The target is a histidine kinase from an Oscillospiraceae bacterium, possibly just one domain of it.

Target sequence: MQELSLNILDVANNSVKAGAKFVNISLNYDDKNYLKLTVSDDGSGMTKEVLSKLKDPFYTSRTTRKVGLGIPFLTLLAEQTGGYVEIESEVGIGTKIIASFDTNSIDMLPIGNLGSTASTLISGSPDVDFVFHVSRGELEFTLDSAEIKILLDGVPVSTPQVALFIEEYANDNFLQIIESK

Starting nanobody (VHH), numbered sequentially along the chain: QVQLVESGGGPVEAGGSLRLSCAASGRDLRGYVIAWFRQAPGKEREFLSVLSWSGRPGSIADSVKGRFTMSRDPAKITVYLQMNGLKPEDTAVYYCAALEQWPSMVSTDPDKYDDWGQGTQVTVSS

Here is the predicted structure of the unmutated complex.
Amino acid sequence: MQELSLNILDVANNSVKAGAKFVNISLNYDDKNYLKLTVSDDGSGMTKEVLSKLKDPFYTSRTTRKVGLGIPFLTLLAEQTGGYVEIESEVGIGTKIIASFDTNSIDMLPIGNLGSTASTLISGSPDVDFVFHVSRGELEFTLDSAEIKILLDGVPVSTPQVALFIEEYANDNFLQIIESK
Amino acid sequence: QVQLVESGGGPVEAGGSLRLSCAASGRDLRGYVIAWFRQAPGKEREFLSVLSWSGRPGSIADSVKGRFTMSRDPAKITVYLQMNGLKPEDTAVYYCAALEQWPSMVSTDPDKYDDWGQGTQVTVSS
Repeated sequence: MQELSLNILDVANNSVKAGAKFVNISLNYDDKNYLKLTVSDDGSGMTKEVLSKLKDPFYTSRTTRKVGLGIPFLTLLAEQTGGYVEIESEVGIGTKIIASFDTNSIDMLPIGNLGSTASTLISGSPDVDFVFHVSRGELEFTLDSAEIKILLDGVPVSTPQVALFIEEYANDNFLQIIESK
Repeated sequence: QVQLVESGGGPVEAGGSLRLSCAASGRDLRGYVIAWFRQAPGKEREFLSVLSWSGRPGSIADSVKGRFTMSRDPAKITVYLQMNGLKPEDTAVYYCAALEQWPSMVSTDPDKYDDWGQGTQVTVSS
């Protein structure tokens, strides 16, 4: 992984595979430049047994290979900065993943193209509602795919011009907050 | 912030059935779970059942398992509690509650719920 946005894409795709109808992706920067990433969904959820094994790359690579390594890699990335990952899940209700990163750490990866991650998710899973929220202090921006679909009035979100617009619109707003320091 | 209004309570004979409704309203309900709790006189609030906004059932209390069923009308913002085989010990005020930032391993803990309805009285006579 060369950038965090690709790992976010992998983690959010796990929510889609879990049958989620709603996925929330939130990036909050605190006054010490810690990043709190939250990915939450209303998918099928996981048992405590499965949850305890999700951070182990050897378990996921042997038994759940098709699901990918998004959570183990997210955990590695967070812990490299001195942060952490917490996972809450309830069968039938869904899953919430919280990752903390010290963005001052020399080991912190760049965020990367978060607008491309947003566009890819929205275009690839049009029946799922995605909400992206980015905040730092009083600056904030929310991208809600349900609102975009209403504005499109029947034009599919997978249309190439729409996907490009979503990526550019998202990046224009996300980067103002991410880079504001 | 979710506004919740319970209805459908009232008197019922032991062995009878009752269906409670919880009408939820708010700006964006997609990030919520809805649960039923009850409070008998002199007792603490007791968790009964929880449902994700998409309609997936979660935990259910052992005291009501097999008798109570929670459901959601997909066309409306209404959650139901179907209560069958009612007993005098089911007499209580029944509350619906909403918890934002689903999912939570603590969905059975009433102290985690931020938004509550007024409650509806269920009285089961012998």

All structures and binding effects here were computed rather than measured, so they could be mistaken.

## Candidate 1: G58V/S104I

With G58V/S104I applied, predicted binding to the target was greatly reduced. In the starting binder, G58 in CDR2 only grazed target V91 and I93, and S104 in CDR3 grazed target E88. The variant had no reliable pose. Branched side chains may have fitted poorly, or CDR2 may have needed glycine's flexibility, but such faint contacts did not explain the drop. The starting sequence remained the working design.

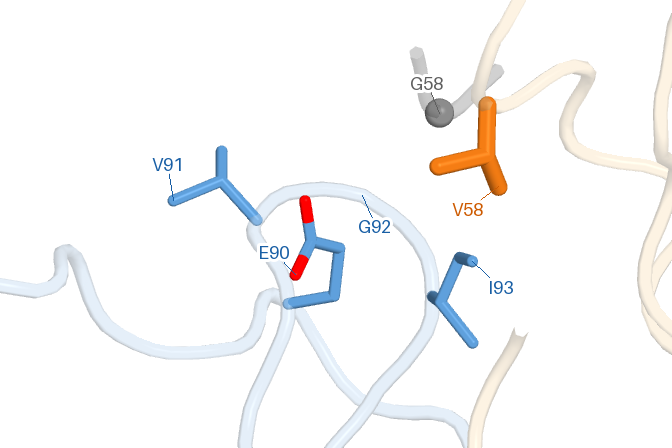
G58V near target V91 and I93, with the old side chain in gray, the new one in orange and target residues in blue. Only one of the repeated predictions is pictured each time, with dashes for its possible hydrogen bonds; a bond that most other predictions lack is treated as absent in the text.

## Candidate 2: S52R/S54N

Were the binder to take on S52R/S54N, the expected result would be a large loss of binding. Both serines sat in CDR2, S52 just reaching target G92 and I93, and S54 resting against target K21. Larger side chains could have crowded this area, although the variant could not be placed well enough to tell. Neither substitution was kept.

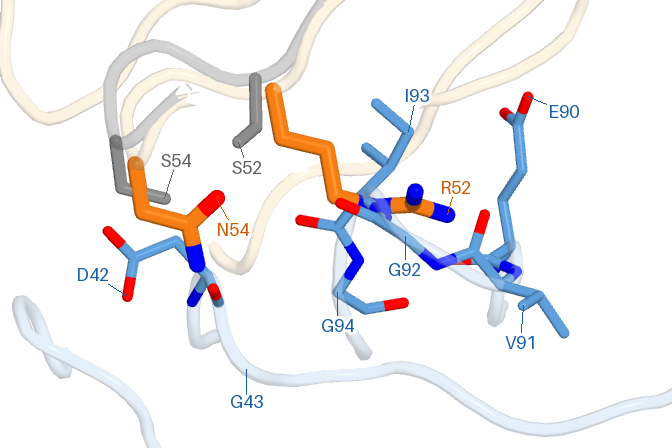
S52R/S54N laid onto the earlier pose, near target D42, G92 and I93.

## Candidate 3: R30Y/S54Q

So here's the deal with R30Y/S54Q: it was predicted to bind far worse. Binder R30 in CDR1 had lain against target F22 and D129 and formed salt bridges with D129 and D144. Tyrosine offers a packing surface but no positive charge, so losing those bridges was a plausible cause. No dependable pose emerged, and S54Q may have contributed. The pair was dropped.

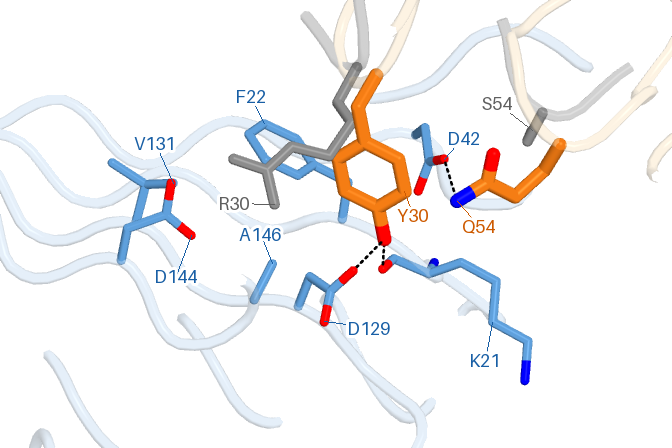
R30Y/S54Q with target K21, F22, D129 and D144.

## Candidate 4: S54A/S107D

With S54A/S107D applied, modelled binding was reduced. Binder A54 leaned on target D42, whereas the serine had leaned on K21. In CDR3, S107 had hydrogen-bonded to target E90, but D107 held no lasting contact. Replacing a hydroxyl with a carboxylate beside a glutamate probably turned attraction into repulsion. The working design stayed unchanged.

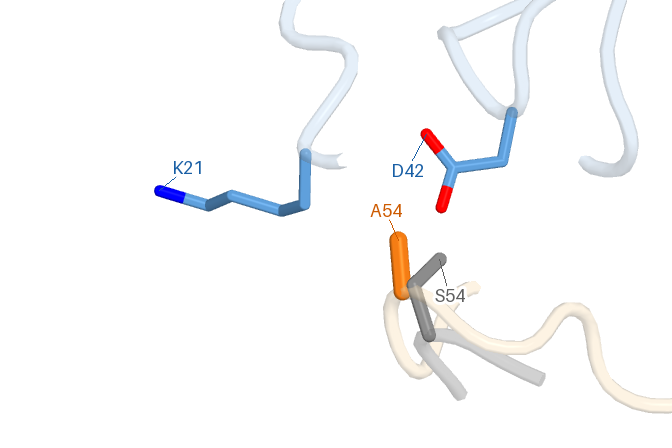
S54A beside target K21 and D42.

## Candidate 5: M105V/V106S

Were the binder to adopt M105V/V106S, the predicted result would be improved binding. In CDR3, M105 had packed against target E88 and S89, and the shorter valine retained the E88 contact. Binder V106 had no stable partner, while S106 lightly touched target E90. A less flexible side chain followed by a polar one may have suited this acidic strand, though their effects could not be separated. Both entered the working design.

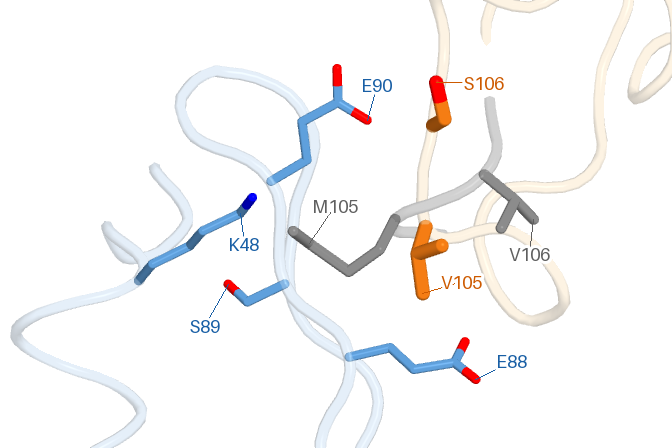
M105V/V106S alongside target E88, S89 and E90.

## Candidate 6: Q101N/V105L

The Q101N/V105L variant came out about the same in predicted binding. In CDR3, Q101 had rested on target I93 and hydrogen-bonded to its backbone, whereas the shorter asparagine merely brushed target K96. Binder L105 sat against target E88 as valine had. Either the I93 contacts were dispensable here or leucine offset their loss. The working design kept Q101 and V105.

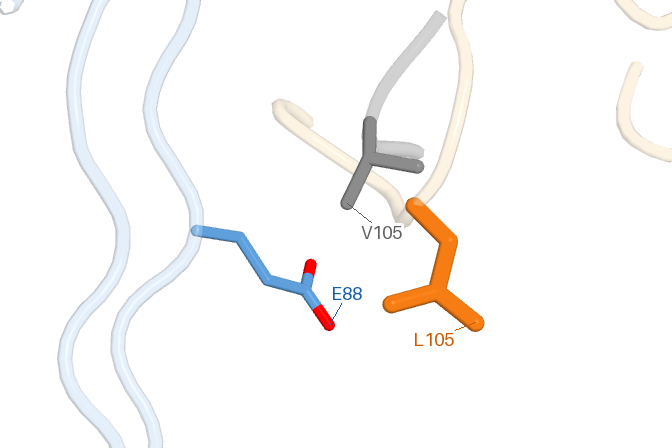
V105L next to target E88.

## Candidate 7: S54L/R56H

With S54L/R56H in place, computed binding fell sharply. In the working design, S54 touched target K21 and hydrogen-bonded to D42. Binder R56 lay along target G43, S44 and G92, bonding to the backbones of G19, D42 and G43. Leucine has no hydroxyl, and histidine lacks arginine's reach, so this polar network probably suffered. The variant gave no trustworthy pose and was discarded.

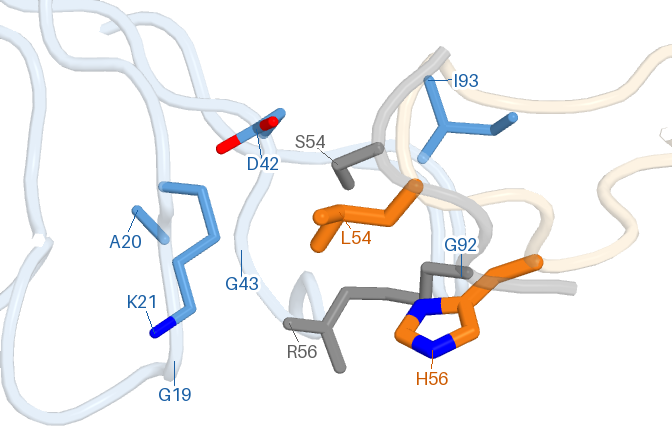
S54L/R56H among target G19, K21, D42 and G43.

## Candidate 8: R30F/S54N

Were the binder to carry R30F/S54N, a severe loss of binding would be expected. Phenylalanine could not replace the salt bridges from binder R30 to target D129 and D144, and asparagine may have disturbed the fit of binder position 54 against target K21 and D42. Both readings were inferences, since the variant's placement was uncertain. It was not carried forward.

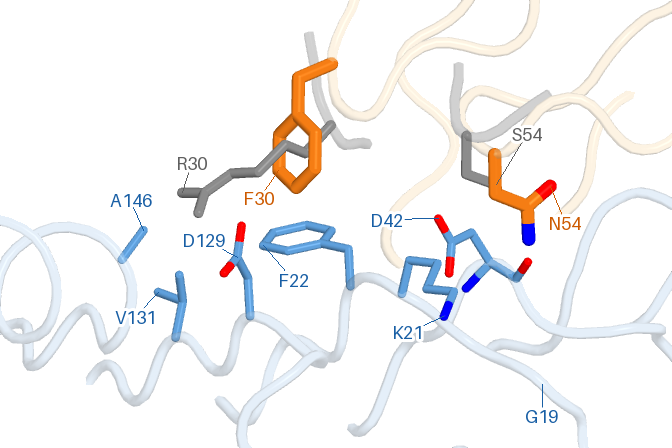
R30F/S54N superimposed on the earlier pose, with target K21, F22, D42 and D129.

## Candidate 9: S52G/P103L

Here's how S52G/P103L fared: it was predicted to bind about as well as the working design. Binder position 52 still skimmed target G92, now also I93, and position 103 in CDR3 still skimmed target K96 but no longer E88. Elsewhere, binder W53 met target D42 and binder S59 hydrogen-bonded to target E90, while binder S54 left target K21. These shifts may have cancelled out, and the pair was set aside.

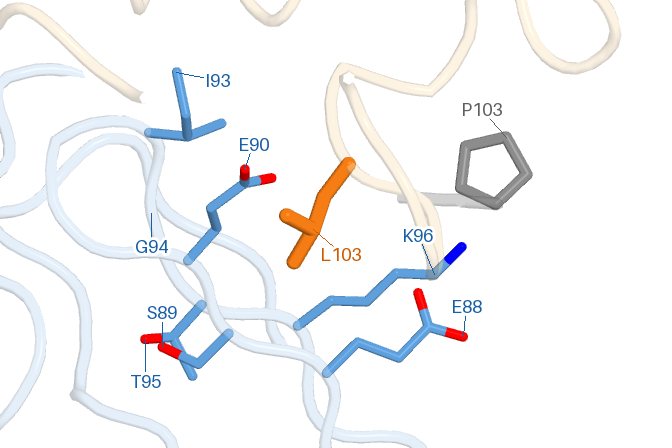
P103L near target E88 and K96, with the old binder laid onto the new pose.

## Candidate 10: V33I/R56V

With V33I/R56V applied, predicted binding was weakened. In CDR1, I33 contacted target I93 just as valine had. Binder V56 kept only target G92, giving up arginine's backbone hydrogen bonds and its packing against target G43 and S44. That looked like the likelier cost, despite a bond gained between binder S59 and target E90. The working design retained V33 and R56.

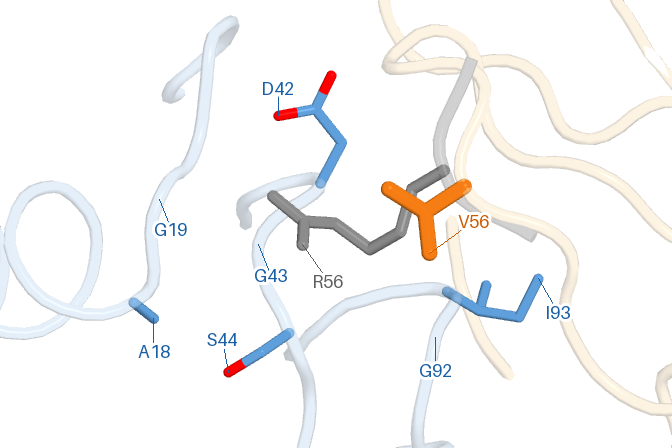
R56V facing target G19, D42, G43 and G92.

## Candidate 11: W102R/P103S

Were the binder to take on W102R/P103S, the computed result would be better binding. In CDR3, W102 had packed against target F22, S40, D41 and K96, yet R102 only grazed N24, S26, T38, S40 and K96. The binder's backbone hydrogen bond to target K96 moved from position 102 to S103. Binder Q101 also gained a bond to the backbone of target D41, and binder S107 settled against target I93.

Removing a bulky ring and a rigid proline together may have let the loop seat better, outweighing the lost packing. This became the working design.

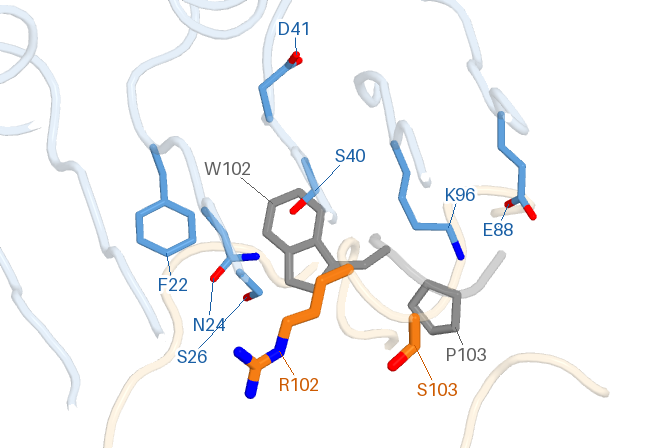
W102R/P103S with target F22, N24, S40, D41 and K96.

## Candidate 12: R30E/S103N

So here's the deal with R30E/S103N: modelled binding was much worse. Binder E30 still lay against target F22 and D129, but the salt bridges were gone and its negative charge sat close to D129. Binder N103 preserved the backbone bond to target K96. Charge reversal was therefore the likelier culprit, suggesting that packing alone was insufficient at position 30. The pair was rejected.

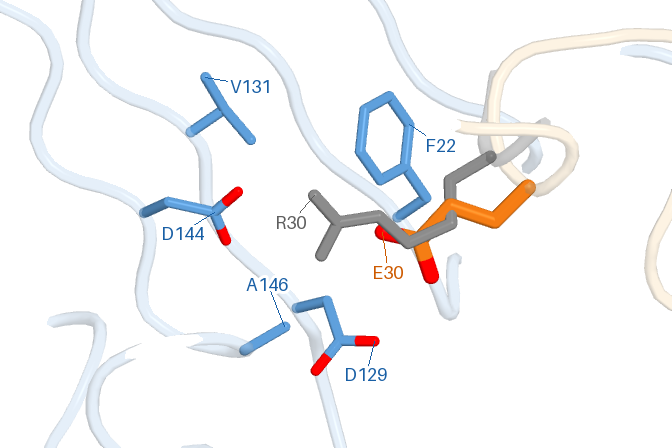
R30E near target F22, D129 and D144.

## Candidate 13: V33A/E100D

With V33A/E100D applied, predicted binding was enhanced. Binder A33 lost valine's contact with target I93, and neither acid at CDR3 position 100 steadily touched the target. Binder R102 now packed against target N24, but R56 lost its bond to the target's D42 backbone, Q101 its packing on target D42, and S107 its packing on target I93. The contacts did not account for the gain. Both substitutions joined the working design.

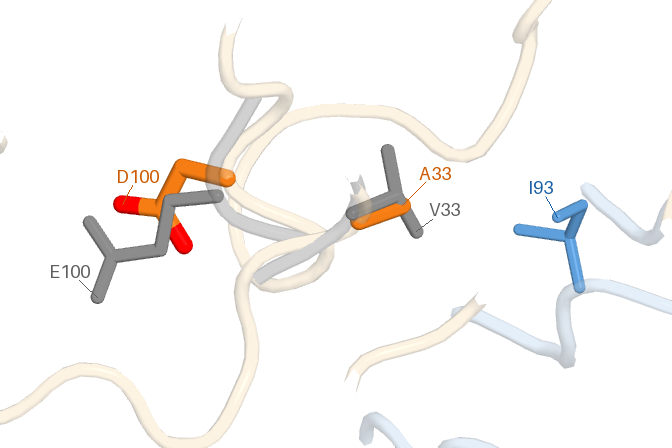
V33A/E100D shown with target I93.

## Candidate 14: S54Y/S103W

Were the binder to acquire S54Y/S103W, the expected result would be weaker binding. Binder Y54 stayed against target K21 but lost serine's hydrogen bond to D42. Binder W103 kept the backbone bond to target K96, while its neighbours S104 and V105 lost their bonds to target E88, perhaps because the large ring displaced CDR3. Binder R56 regained its bond to the target's D42 backbone, apparently too little to compensate. Neither substitution stayed.

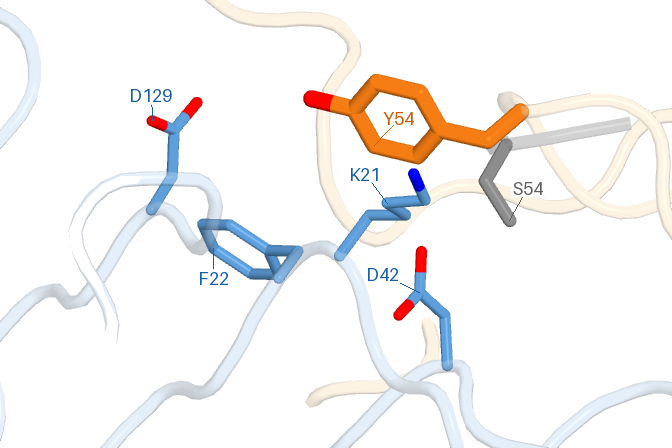
S54Y beside target K21, F22 and D42.

## Candidate 15: L51E/S104R

The L51E/S104R variant was predicted to bind worse. Position 51 in CDR2 hardly reached target I93 either way. Binder S104 had hydrogen-bonded to target E88, but arginine, despite its complementary charge, only brushed E88 and K96.

Binder S107 also lost its bonds to target E90, and Q101 its bond to target D41. New contacts from binder Q101, V105 and S106 to target S40, K96 and E90, respectively, suggested a loop that had shifted into a poorer fit. The working design stood.

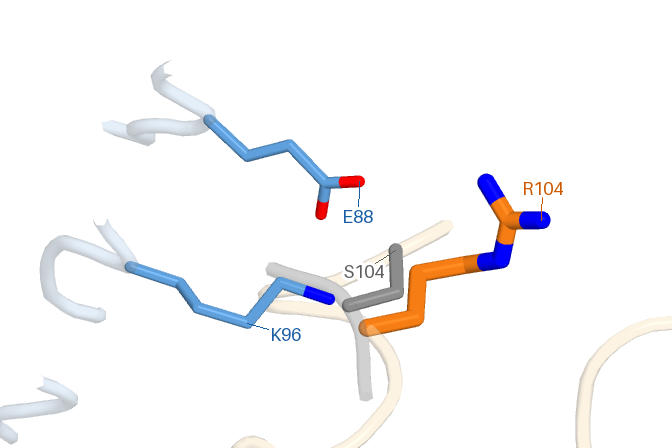
S104R with target E88 and K96.

## Candidate 16: R30G/R102Q

With R30G/R102Q applied, computed binding was greatly diminished. Binder G30 retained only a faint touch on target F22, with no salt bridges. Binder Q102 still packed against target N24 and added a hydrogen bond to it, but S104 and V105 lost their bonds to target E88. Binder D28 also came near the like-charged target E147. The drop fitted the earlier replacements of R30, and the pair was abandoned.

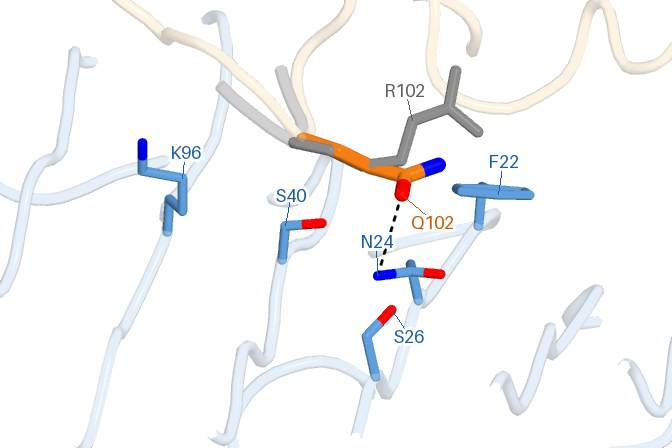
R102Q near target N24, S40 and K96.

## Candidate 17: S103A/T108P

Were the binder to take on S103A/T108P, essentially no change in binding would be predicted. Binder A103 maintained the bond to target K96, as made sense for a backbone interaction that needed no hydroxyl. Position 108 in CDR3 remained on the fringe of target E90, and binder W53 gained contact with target K21 without evident benefit. The working design kept S103 and T108.

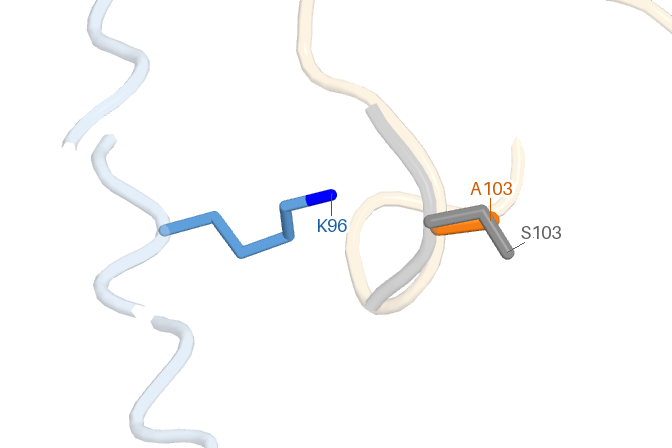
S103A next to target K96.

## Candidate 18: G31N/S59G

Here's the deal with G31N/S59G: predicted binding was about the same. In CDR1, N31 packed against target F22, which glycine had only grazed, while CDR2 position 59 lost its slight contact with target E90. Binder R56 regained its bond to the target's D42 backbone and D28 moved clear of target D144, but R30 and V105 lost packing on target D129 and T95, respectively. Gains and losses seemed to balance, and neither substitution was adopted.

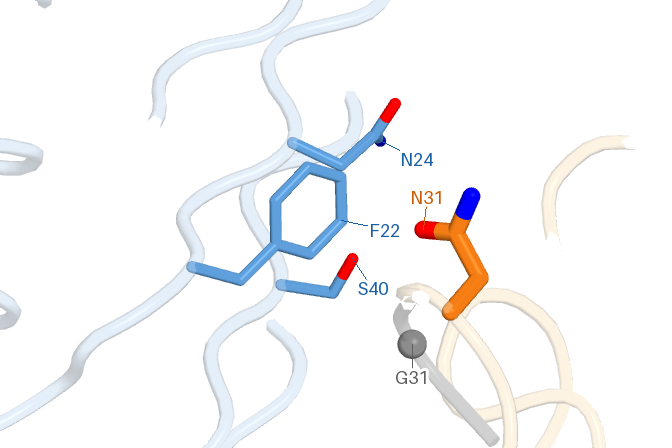
G31N with target F22, N24 and S40.

## The resulting design and what the predictions favored

The best design was candidate 13, carrying V33A/E100D/W102R/P103S/M105V/V106S. It was predicted to bind far better than the starting nanobody, with a confidently modelled interface.

Final sequence: QVQLVESGGGPVEAGGSLRLSCAASGRDLRGYAIAWFRQAPGKEREFLSVLSWSGRPGSIADSVKGRFTMSRDPAKITVYLQMNGLKPEDTAVYYCAALDQRSSVSSTDPDKYDDWGQGTQVTVSS

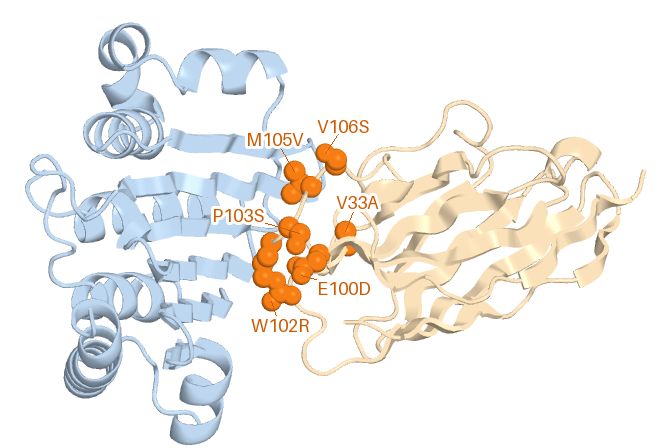
The whole final complex, with the target in pale blue, the binder in pale orange and side chains that differ from the start as orange spheres.

Substitutions always came in pairs, so preferences at single positions remained inferences. In CDR1 and CDR2, the predictions favored keeping R30 to pair with target D129 and D144, a small hydroxyl at position 54 beside target K21 and D42, and R56 to reach the backbones of target G19 and G43. Every candidate that replaced any of these fared worse. Binder V50 and W53 supplied hydrophobic packing on target I93 and F22, respectively.

In CDR3, the predictions favored mostly compact side chains along the target's strands: S104 bonding to target E88, V105 packing against target E88, S89, I93 and T95, and S107 bonding to target E90. Binder Q101 reached the backbones of target D41 and I93, and R102 rested on target N24. Position 103 held target K96 through the binder's backbone, with either serine or alanine serving.

The things to avoid, by these predictions, were a neutral or acidic residue at binder position 30, added bulk at 54 or 104, a shorter side chain at 56, and an acid at 107 facing target E90.